# Antibody Fv designs against a DUF2283 domain-containing protein

The target is a DUF2283 domain-containing protein: MRIKLDPESNALHIRFAERPIVESEEVTKGLILDFDDQGRVVGLEILNVSEQFSPEDLQSIQEERPSFNKQD

Starting Fv, numbered sequentially along each chain: VH: QVQLVESGGGLVKPGGSLRLSCAASGFTFSDYYMSWVRQAPGKGLEWVGRIKTKADSYTTDYAAPVKGRFTFSRDDSKNTLYLQMSSLKTEDTALYYCTTLDGIYDIFDDDSGYWGQGTLVTVSS VL: DIQMTQSPSSLSASVGDRVTITCRASQSVSMDLNWYQQKPGKAPKFLIYAAVLLQGGVPSRFRGSGSGTDFTLTISSLQPEDFATYYCQQGRSRPSTFGQGTKVEIK

A model of the two together, with the target as the first chain:
Amino acid sequence: MRIKLDPESNALHIRFAERPIVESEEVTKGLILDFDDQGRVVGLEILNVSEQFSPEDLQSIQEERPSFNKQD
Amino acid sequence: QVQLVESGGGLVKPGGSLRLSCAASGFTFSDYYMSWVRQAPGKGLEWVGRIKTKADSYTTDYAAPVKGRFTFSRDDSKNTLYLQMSSLKTEDTALYYCTTLDGIYDIFDDDSGYWGQGTLVTVSS
Amino acid sequence: DIQMTQSPSSLSASVGDRVTITCRASQSVSMDLNWYQQKPGKAPKFLIYAAVLLQGGVPSRFRGSGSGTDFTLTISSLQPEDFATYYCQQGRSRPSTFGQGTKVEIK
């Protein structure tokens, strides 16, 4: 799972699977689902992310990343 | 291991031209916006401009002091960013960095904000 | 253009001190505010992005806070390696702009 923050577009993109995106649908204002060629969800796009999330919410998301193999 | 290596700096007279290069490795260069940031001796950082990716038709943005005199380009097949400078002025004297600071951030992979070591441009009569 | 103003321009502090640096934007930059550390003779190092998120490899003693126009970088317990100049930078509007820098000196 990858979580990307695009500050210029004010958007957060969550990718659940690597399968190519074939179709996207805005299911409600500012919330877009991405689908593969079989209609399965592969991604989620959240627009106006600065209004949807507080700074603390973003920090909490970052703190959930695995304490991982730190690369140094 | 990510590397950004600038080259092409040197001494040039006012009104002259110079071409800087930035060689990139260790990441998928074609996916990143690339920027130039400069720093005059003993001074702070100044954004010079950026060039977007192929998906954005390589559009560019420039800071006002360099607009019309500097041109950014990139060759994604060579992983290289270029800065063509013309009509150089003494106030363009600076260490020029290439960087990915104008980018999309991957919150989990910490794969953002790469900087080169800089190449010095001196504009003096 | 969005002007970024840092305070203070310089400060002296001892190892172990809590250090606070502020950055004010002339208009809202939402959360699109970054912090950089630069040591003499070195390239800038990315510390904080999106006002509050730590770049990988950055010690947890660094913390960013704020949104809109007022932002703060805090070092909770200053270490000898934190002796550097710190810059804020907004990426909301083009041209992107930096604060004038804050030099942190060890007493």

All structures and binding effects described here are computed, not measured.

## Heavy Phe108→Gln + light Ala50→Trp

In silico, heavy Phe108→Gln + light Ala50→Trp should raise affinity over the starting design. In CDR-L2, light Ala50 only grazes target Leu5, whereas tryptophan spreads across target Leu5, Pro7, Asn10, Val49 and Ser50. In CDR-H3, heavy Gln108 lies against target Ile3 and Arg65, as phenylalanine does.

Some packing is lost nearby, including that of light Met31 with target Leu58. Covering a largely nonpolar patch with the indole ring probably outweighs this, though the swaps are not tested separately. Both carry forward, making this mutant the incumbent.

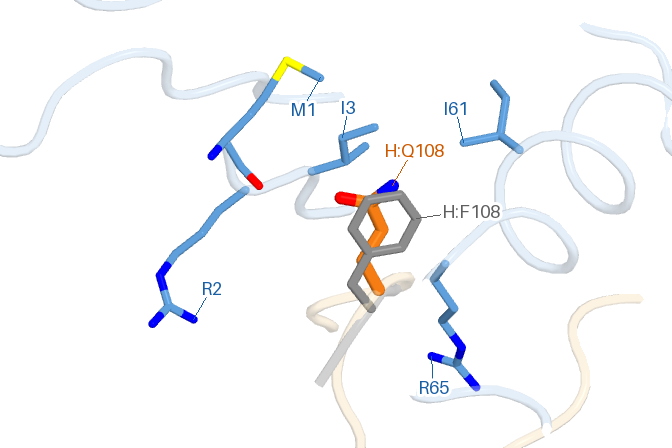
Heavy Phe108→Gln near target Ile3, Ile61 and Arg65, with the old side chain gray, the new one orange and target residues blue. Each close-up shows one of several predicted models, with close polar atoms joined by dashes; the text goes by what most predictions agree on, which may be fewer bonds.

## Heavy Ile107→Tyr + heavy Gln108→Met

Next to the incumbent, the heavy Ile107→Tyr + Gln108→Met mutant is predicted to bind worse. Tyr107 keeps the main-chain pairing with target Ile3, reaches target Leu58 and Ile61, and hydrogen-bonds to the Leu58 backbone. Its other backbone bond shifts from target Arg65 to Gln62. Met108 touches the same residues as glutamine.

The added contacts do not explain the decline, although a bulky ring may fit awkwardly between the target's strand and helix. Neither swap is kept.

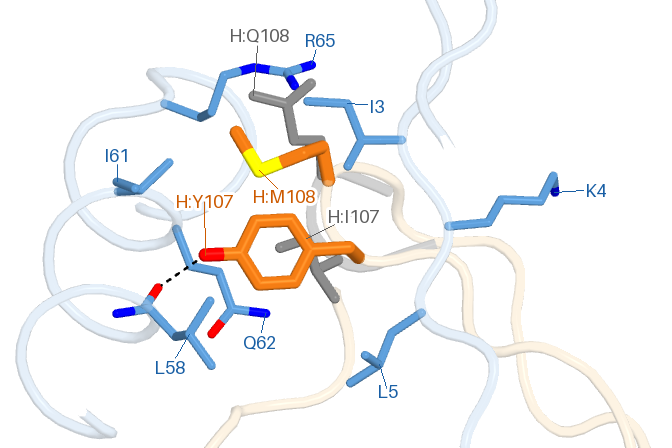
Heavy Ile107→Tyr + Gln108→Met with target Ile3, Leu58, Ile61, Gln62 and Arg65.

## Heavy Arg50→His + heavy Asp106→Tyr

As a result of heavy Arg50→His + Asp106→Tyr, predicted affinity is lost. Each original residue forms a salt bridge: Arg50 in CDR-H2 with target Glu8, and Asp106 in CDR-H3 with target Arg2. Histidine, shorter and mostly neutral, makes no lasting contact, while tyrosine simply rests against target Arg2 and Lys4.

A new hydrogen bond from heavy Tyr33 to target Glu8 apparently cannot make up for the missing charge pairs. The incumbent stays.

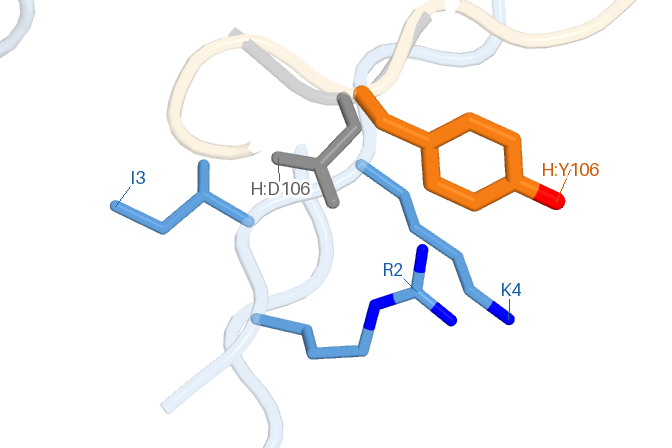
Heavy Asp106→Tyr beside target Arg2, Ile3 and Lys4.

## Heavy Gly103→Ser + light Leu53→Tyr

Here heavy Gly103→Ser + light Leu53→Tyr sharply lowers predicted binding. In the incumbent, light Leu53 nestles against target Leu58, Gln59 and Gln62 on a helix, and heavy Gly103 just brushes target Pro7.

The mutant cannot be placed reliably on the target, so its contacts are unknown. Tyrosine may be too large for the leucine's site, or serine may disturb a CDR-H3 shape that needs glycine's flexibility. Both are dropped.

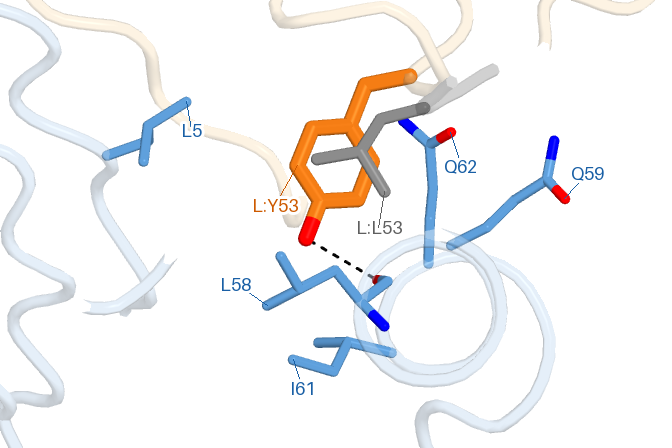
Light Leu53→Tyr with target Leu58, Gln59 and Gln62.

## Light Asp32→Asn + light Trp50→Phe

In silico, light Asp32→Asn + Trp50→Phe should leave affinity about where it is. Phe50 retains target Leu5, Pro7 and Ser50, giving up Asn10 and Val49 but picking up Leu58. In CDR-L1, Asn32 hydrogen-bonds to the backbone of target Pro7, a residue that aspartate hardly reaches. Heavy Ile107 and Gln108 also gain contacts with target Ile61.

A smaller aromatic ring thus seems workable at light 50, at least alongside Asn32. The incumbent is unchanged.

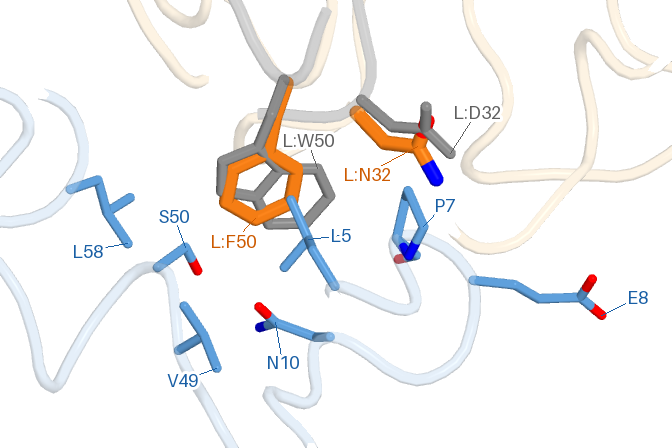
Light Asp32→Asn + Trp50→Phe with target Leu5, Pro7, Asn10, Val49, Ser50 and Leu58.

## Heavy Tyr105→Phe + light Trp50→Ala

Compared with the incumbent, the heavy Tyr105→Phe + light Trp50→Ala mutant is expected to bind worse. Heavy Phe105 preserves both the main-chain bond to target Leu5 and the ring contact with target Pro7. Light Ala50, however, gives up the broad tryptophan footprint for a faint touch on target Leu5.

Light Asp32 regains its contact with target Pro7, but the uncovered patch is the likelier influence on the result. Neither swap carries forward.

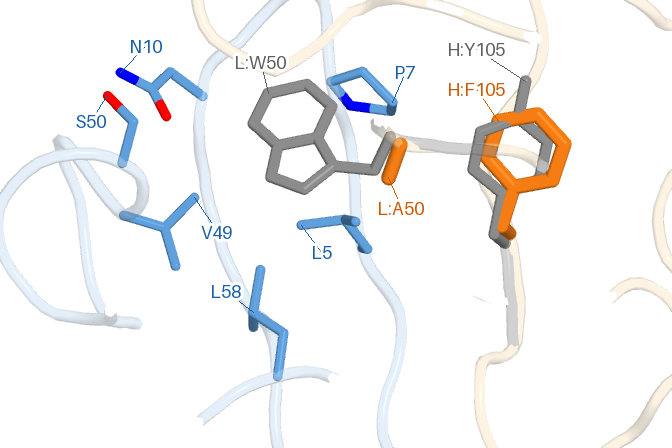
Heavy Tyr105→Phe + light Trp50→Ala with target Leu5, Pro7, Asn10, Val49 and Ser50.

## Light Trp50→Asp + light Leu53→Phe

With light Trp50→Asp + Leu53→Phe, much of the predicted affinity is lost, and no dependable complex emerges. The swaps alter the CDR-L2 residues that cover the patch around target Leu5 and the helix at target Leu58.

Aspartate would bring a charge to a mostly nonpolar surface, and phenylalanine would put a rigid ring where leucine fits. Either could be responsible, and both are discarded.

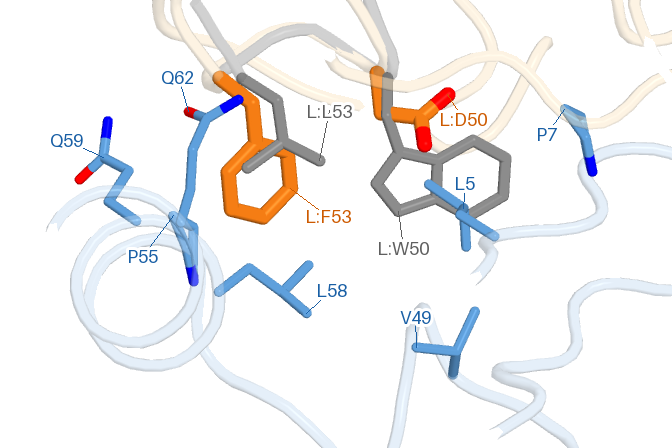
Light Trp50→Asp + Leu53→Phe, superimposed on the incumbent's pose, near target Leu5, Pro7, Val49, Leu58 and Gln62.

## Heavy Ile104→Glu + heavy Ile107→Leu

Here heavy Ile104→Glu + Ile107→Leu keeps predicted binding roughly steady. Ile104 lies across target Lys4 and Asp6, whereas glutamate loses Lys4 and sits close to the like charge of Asp6. Leu107 keeps the backbone bonds to target Ile3 and Arg65 and adds side-chain contact with target Leu5.

Better nonpolar packing may offset the charge repulsion, or both effects may be small. The incumbent holds.

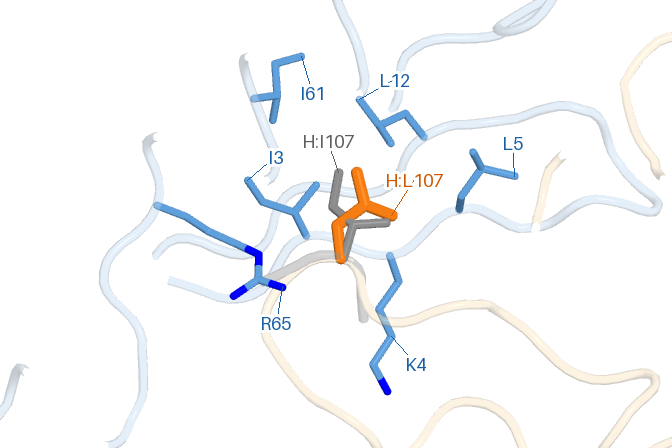
Heavy Ile107→Leu with target Ile3, Leu5, Leu12 and Ile61.

## Heavy Ile107→Gln + light Leu54→Val

In silico, heavy Ile107→Gln + light Leu54→Val should lower affinity greatly. In the incumbent, heavy Ile107 both pairs with and leans on target Ile3, and light Leu54 makes a backbone hydrogen bond to target Gln62.

The mutant's position on the target is too uncertain to read contacts from. A polar amide probably suits the greasy surroundings of heavy 107 poorly, and β-branched valine might also distort CDR-L2. Neither is retained.

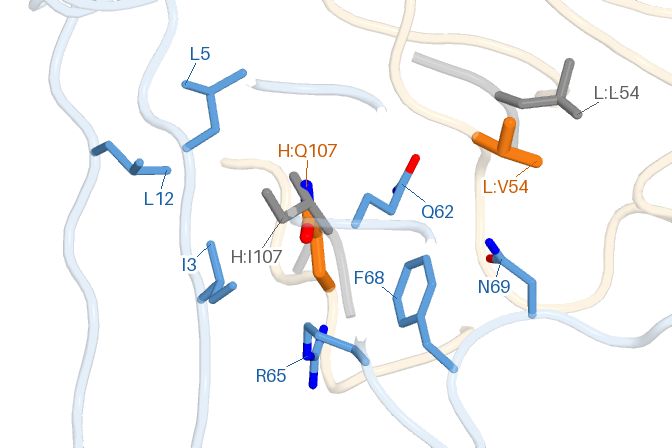
Heavy Ile107→Gln + light Leu54→Val with target Ile3, Leu5, Gln62 and Arg65.

## Heavy Ile107→Leu + light Leu54→Phe

Next to the incumbent, the heavy Ile107→Leu + light Leu54→Phe mutant is predicted to bind better. Heavy Leu107 keeps its main-chain pairing with target Ile3, while its side chain moves from Ile3 to target Leu5 and Ile61. Light Phe54 retains the backbone bond to target Gln62 and adds one to target Arg65, which heavy 107 and 108 relinquish. The backbone of light Ser60, in the framework, now bonds to target Asp72.

Leucine seems well shaped to bridge strand and helix, and phenylalanine may help by settling CDR-L2, but the credit cannot be divided. Both swaps enter the new incumbent.

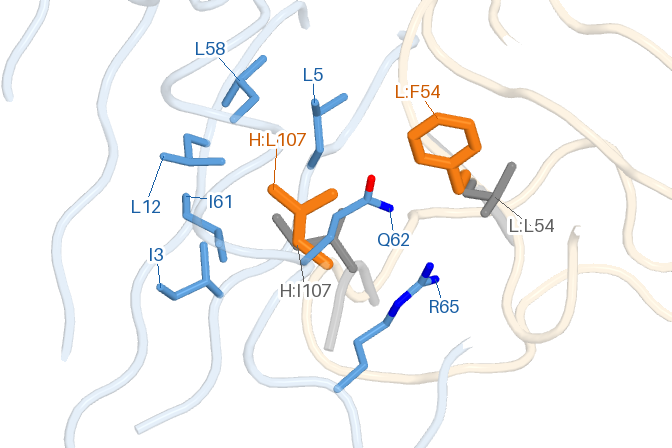
Heavy Ile107→Leu + light Leu54→Phe with target Ile3, Leu5, Ile61, Gln62 and Arg65.

## Light Leu53→Pro + light Arg94→Leu

As a result of light Leu53→Pro + Arg94→Leu, predicted affinity falls steeply, leaving no trustworthy binding arrangement. In the incumbent, Arg94 in CDR-L3 forms a salt bridge with target Glu8, something leucine cannot do.

Proline at 53 would offer less side chain to target Leu58, Gln59 and Gln62, and could also bend CDR-L2. Both the charge pair and the helix contact are plausible casualties, and the mutant is set aside.

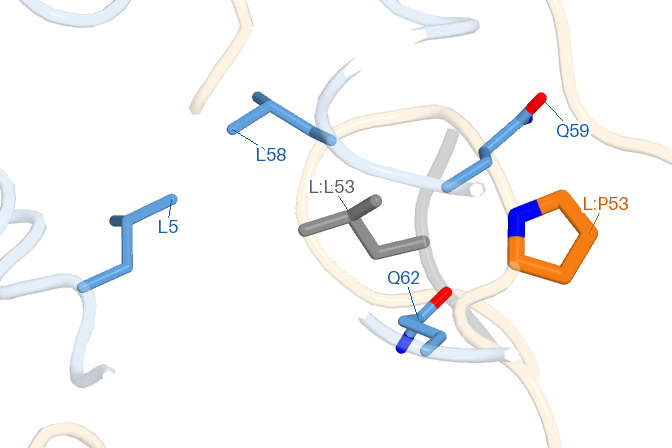
Light Leu53→Pro, overlaid on the incumbent's pose, with target Leu58, Gln59 and Gln62.

## Light Asp32→Gly + light Tyr49→Asp

Here light Asp32→Gly + Tyr49→Asp lowers predicted binding. Tyr49, a framework residue, hydrogen-bonds to target Gln62, and the much shorter aspartate makes no stable contact. Gly32 loses only a marginal touch on target Pro7.

Further away, light Arg92 gains a bond to the backbone of target Glu8, but heavy Lys52 loses its salt bridge there, and heavy Tyr105 and Asp106 lose packing against the target strand. This suggests the whole interface shifts. The incumbent remains.

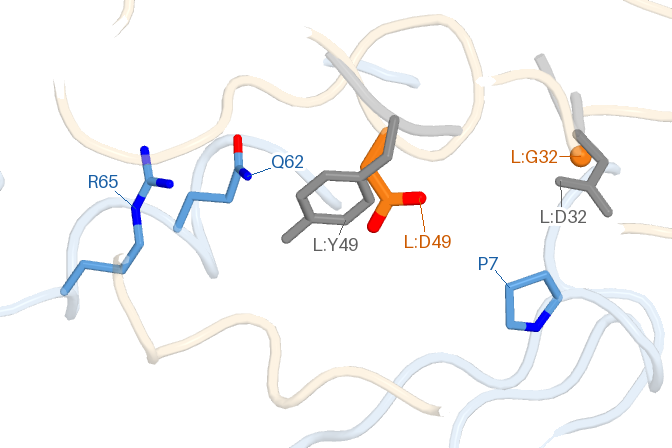
Light Asp32→Gly + Tyr49→Asp with target Pro7, Gln62 and Arg65.

## Light Trp50→Ala + light Gln55→Ala

In silico, light Trp50→Ala + Gln55→Ala should reduce affinity. Ala50 again only skims target Leu5, and the salt bridge from heavy Lys52 to target Glu8 disappears. Ala55 gains a backbone bond to target Arg65, which glutamine scarcely contacts, and some new packing appears elsewhere.

Both mutants that restore Ala50 fare worse despite different partner swaps, which points to the aromatic ring as a real contributor. Neither swap is kept.

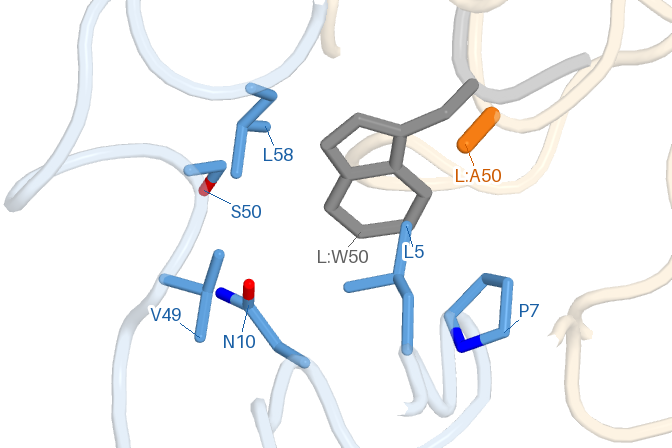
Light Trp50→Ala with target Leu5, Pro7, Asn10, Val49 and Ser50.

## Light Tyr49→Ser + light Gly56→Asn

Against the incumbent, the light Tyr49→Ser + Gly56→Asn mutant is predicted to bind far worse. Ser49 loses the hydrogen bond to target Gln62, and position 56 trades a glancing contact with target Arg65 for one with target Asn69. Heavy Gln108 and light Ser60 find new packing but lose their hydrogen bonds to target Ile3 and Asp72, respectively.

Serine's hydroxyl presumably lacks tyrosine's reach, and replacing glycine may add backbone strain. Both swaps are dropped.

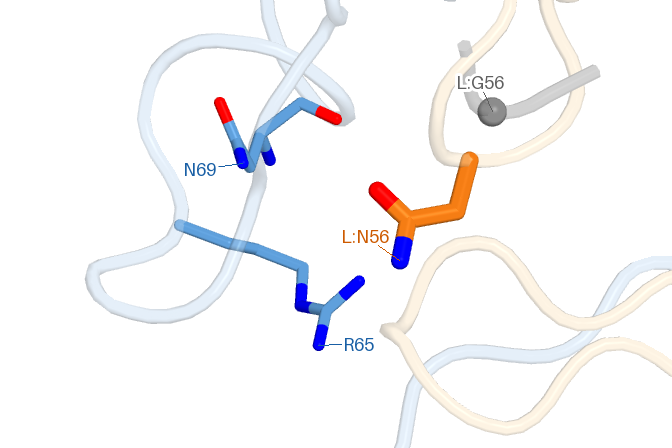
Light Gly56→Asn near target Arg65 and Asn69.

## Light Tyr49→Ala + light Leu53→Val

With light Tyr49→Ala + Leu53→Val, a large share of predicted affinity is lost, and the modelled docking becomes unreliable. Both original side chains meet target Gln62, and Leu53 also covers target Leu58 and Gln59.

Shortening them together probably leaves this helix unsupported. Every mutant that replaces either residue fares worse, though always with a second swap present. The incumbent stands.

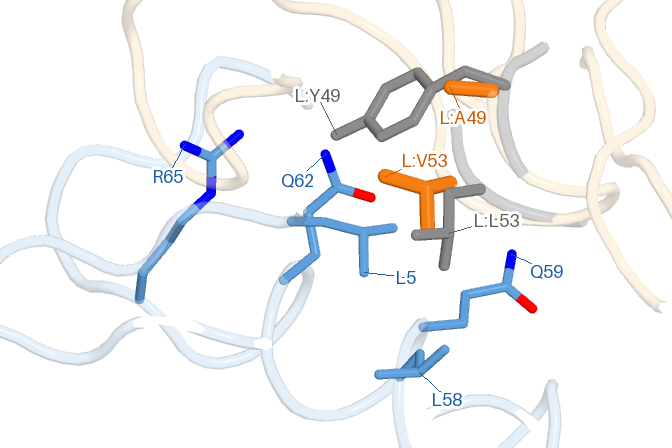
Light Tyr49→Ala + Leu53→Val with target Leu58, Gln59 and Gln62.

## Light Val52→Thr + light Gln55→Asp

Here light Val52→Thr + Gln55→Asp raises predicted binding. Thr52, like valine, rests against target Pro55 and makes a backbone bond to target Gln59. Asp55, like glutamine, only brushes target Arg65.

The unchanged contacts do not explain the gain. Threonine offers a similar shape with more polarity, and aspartate may feel the arginine's positive charge from a distance, but both ideas are conjecture. The pair carries forward as the new incumbent.

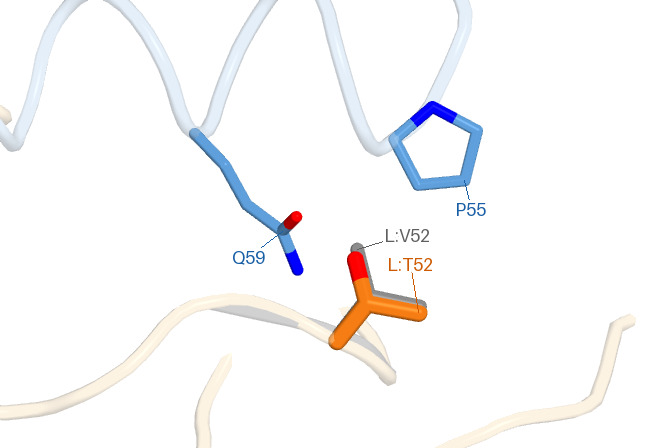
Light Val52→Thr beside target Pro55 and Gln59.

## Heavy Asp106→Trp + light Thr52→Leu

In silico, heavy Asp106→Trp + light Thr52→Leu should lower affinity. Heavy Trp106 adds target Arg2 to the existing Lys4 contact, light Leu52 adds packing against target Gln59, and heavy Gln108 bonds to the backbone of target Met1. However, light Arg94 loses its salt bridge with target Glu8.

As with tyrosine earlier, a ring at heavy 106 may be a poor substitute for an acid beside these basic residues. Neither swap is adopted.

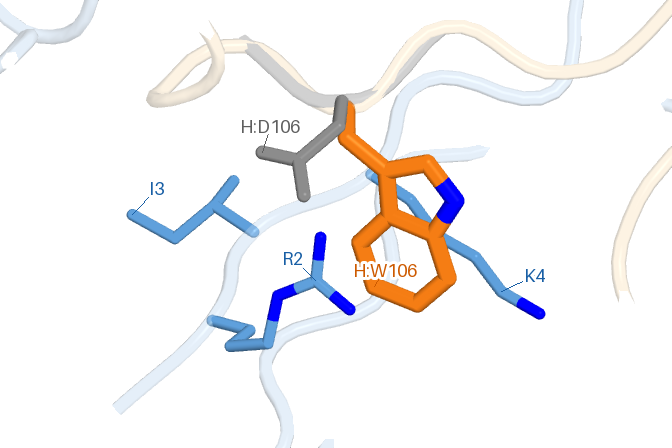
Heavy Asp106→Trp with target Arg2, Ile3 and Lys4.

## The final design

The best design overall combines heavy Ile107→Leu + Phe108→Gln with light Ala50→Trp + Val52→Thr + Leu54→Phe + Gln55→Asp. It is predicted to bind far better than the starting Fv, with a confidently modelled interface.

Final sequence: VH: QVQLVESGGGLVKPGGSLRLSCAASGFTFSDYYMSWVRQAPGKGLEWVGRIKTKADSYTTDYAAPVKGRFTFSRDDSKNTLYLQMSSLKTEDTALYYCTTLDGIYDLQDDDSGYWGQGTLVTVSS VL: DIQMTQSPSSLSASVGDRVTITCRASQSVSMDLNWYQQKPGKAPKFLIYWATLFDGGVPSRFRGSGSGTDFTLTISSLQPEDFATYYCQQGRSRPSTFGQGTKVEIK

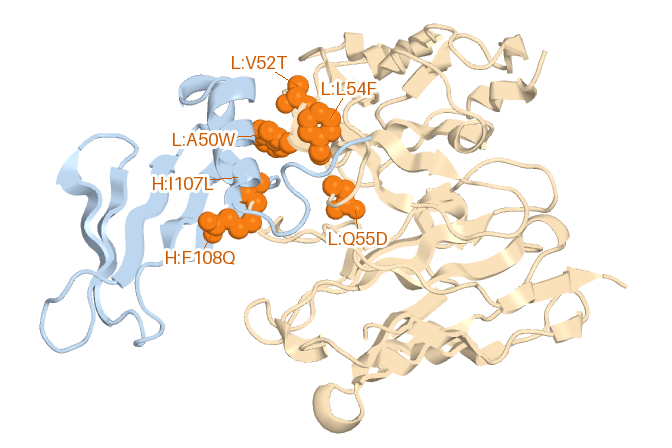
The whole final complex, with the target pale blue, the Fv pale orange and the side chains that differ from the start as orange spheres.

## What this target wants from a binder

The predictions favor a CDR-H3 that pairs main chain to main chain with the target strand, heavy Tyr105 with target Leu5 and heavy Leu107 with target Ile3. Heavy 107 does best with a medium aliphatic side chain, while heavy Gln108 hydrogen-bonds to the target's Ile3 backbone and to Glu64. Light 50 calls for an aromatic ring over target Leu5 and Pro7. Along the target helix, the favored set is light Tyr49, Thr52, Leu53 and Phe54, the last bonding through its backbone.

Complementary charges complete the modelled interface. Heavy Arg50, heavy Lys52 and light Arg94 surround target Glu8, heavy Asp110 pairs with target Arg65, and heavy Asp106 sits by target Lys4.

Since every swap is tested in a pair, the cautions are inferences. The predictions disfavor alanine or aspartate at light 50, shortening light Tyr49, replacing light Leu53, glutamine or tyrosine at heavy 107, large rings at heavy 106, and removing the positive charges around target Glu8.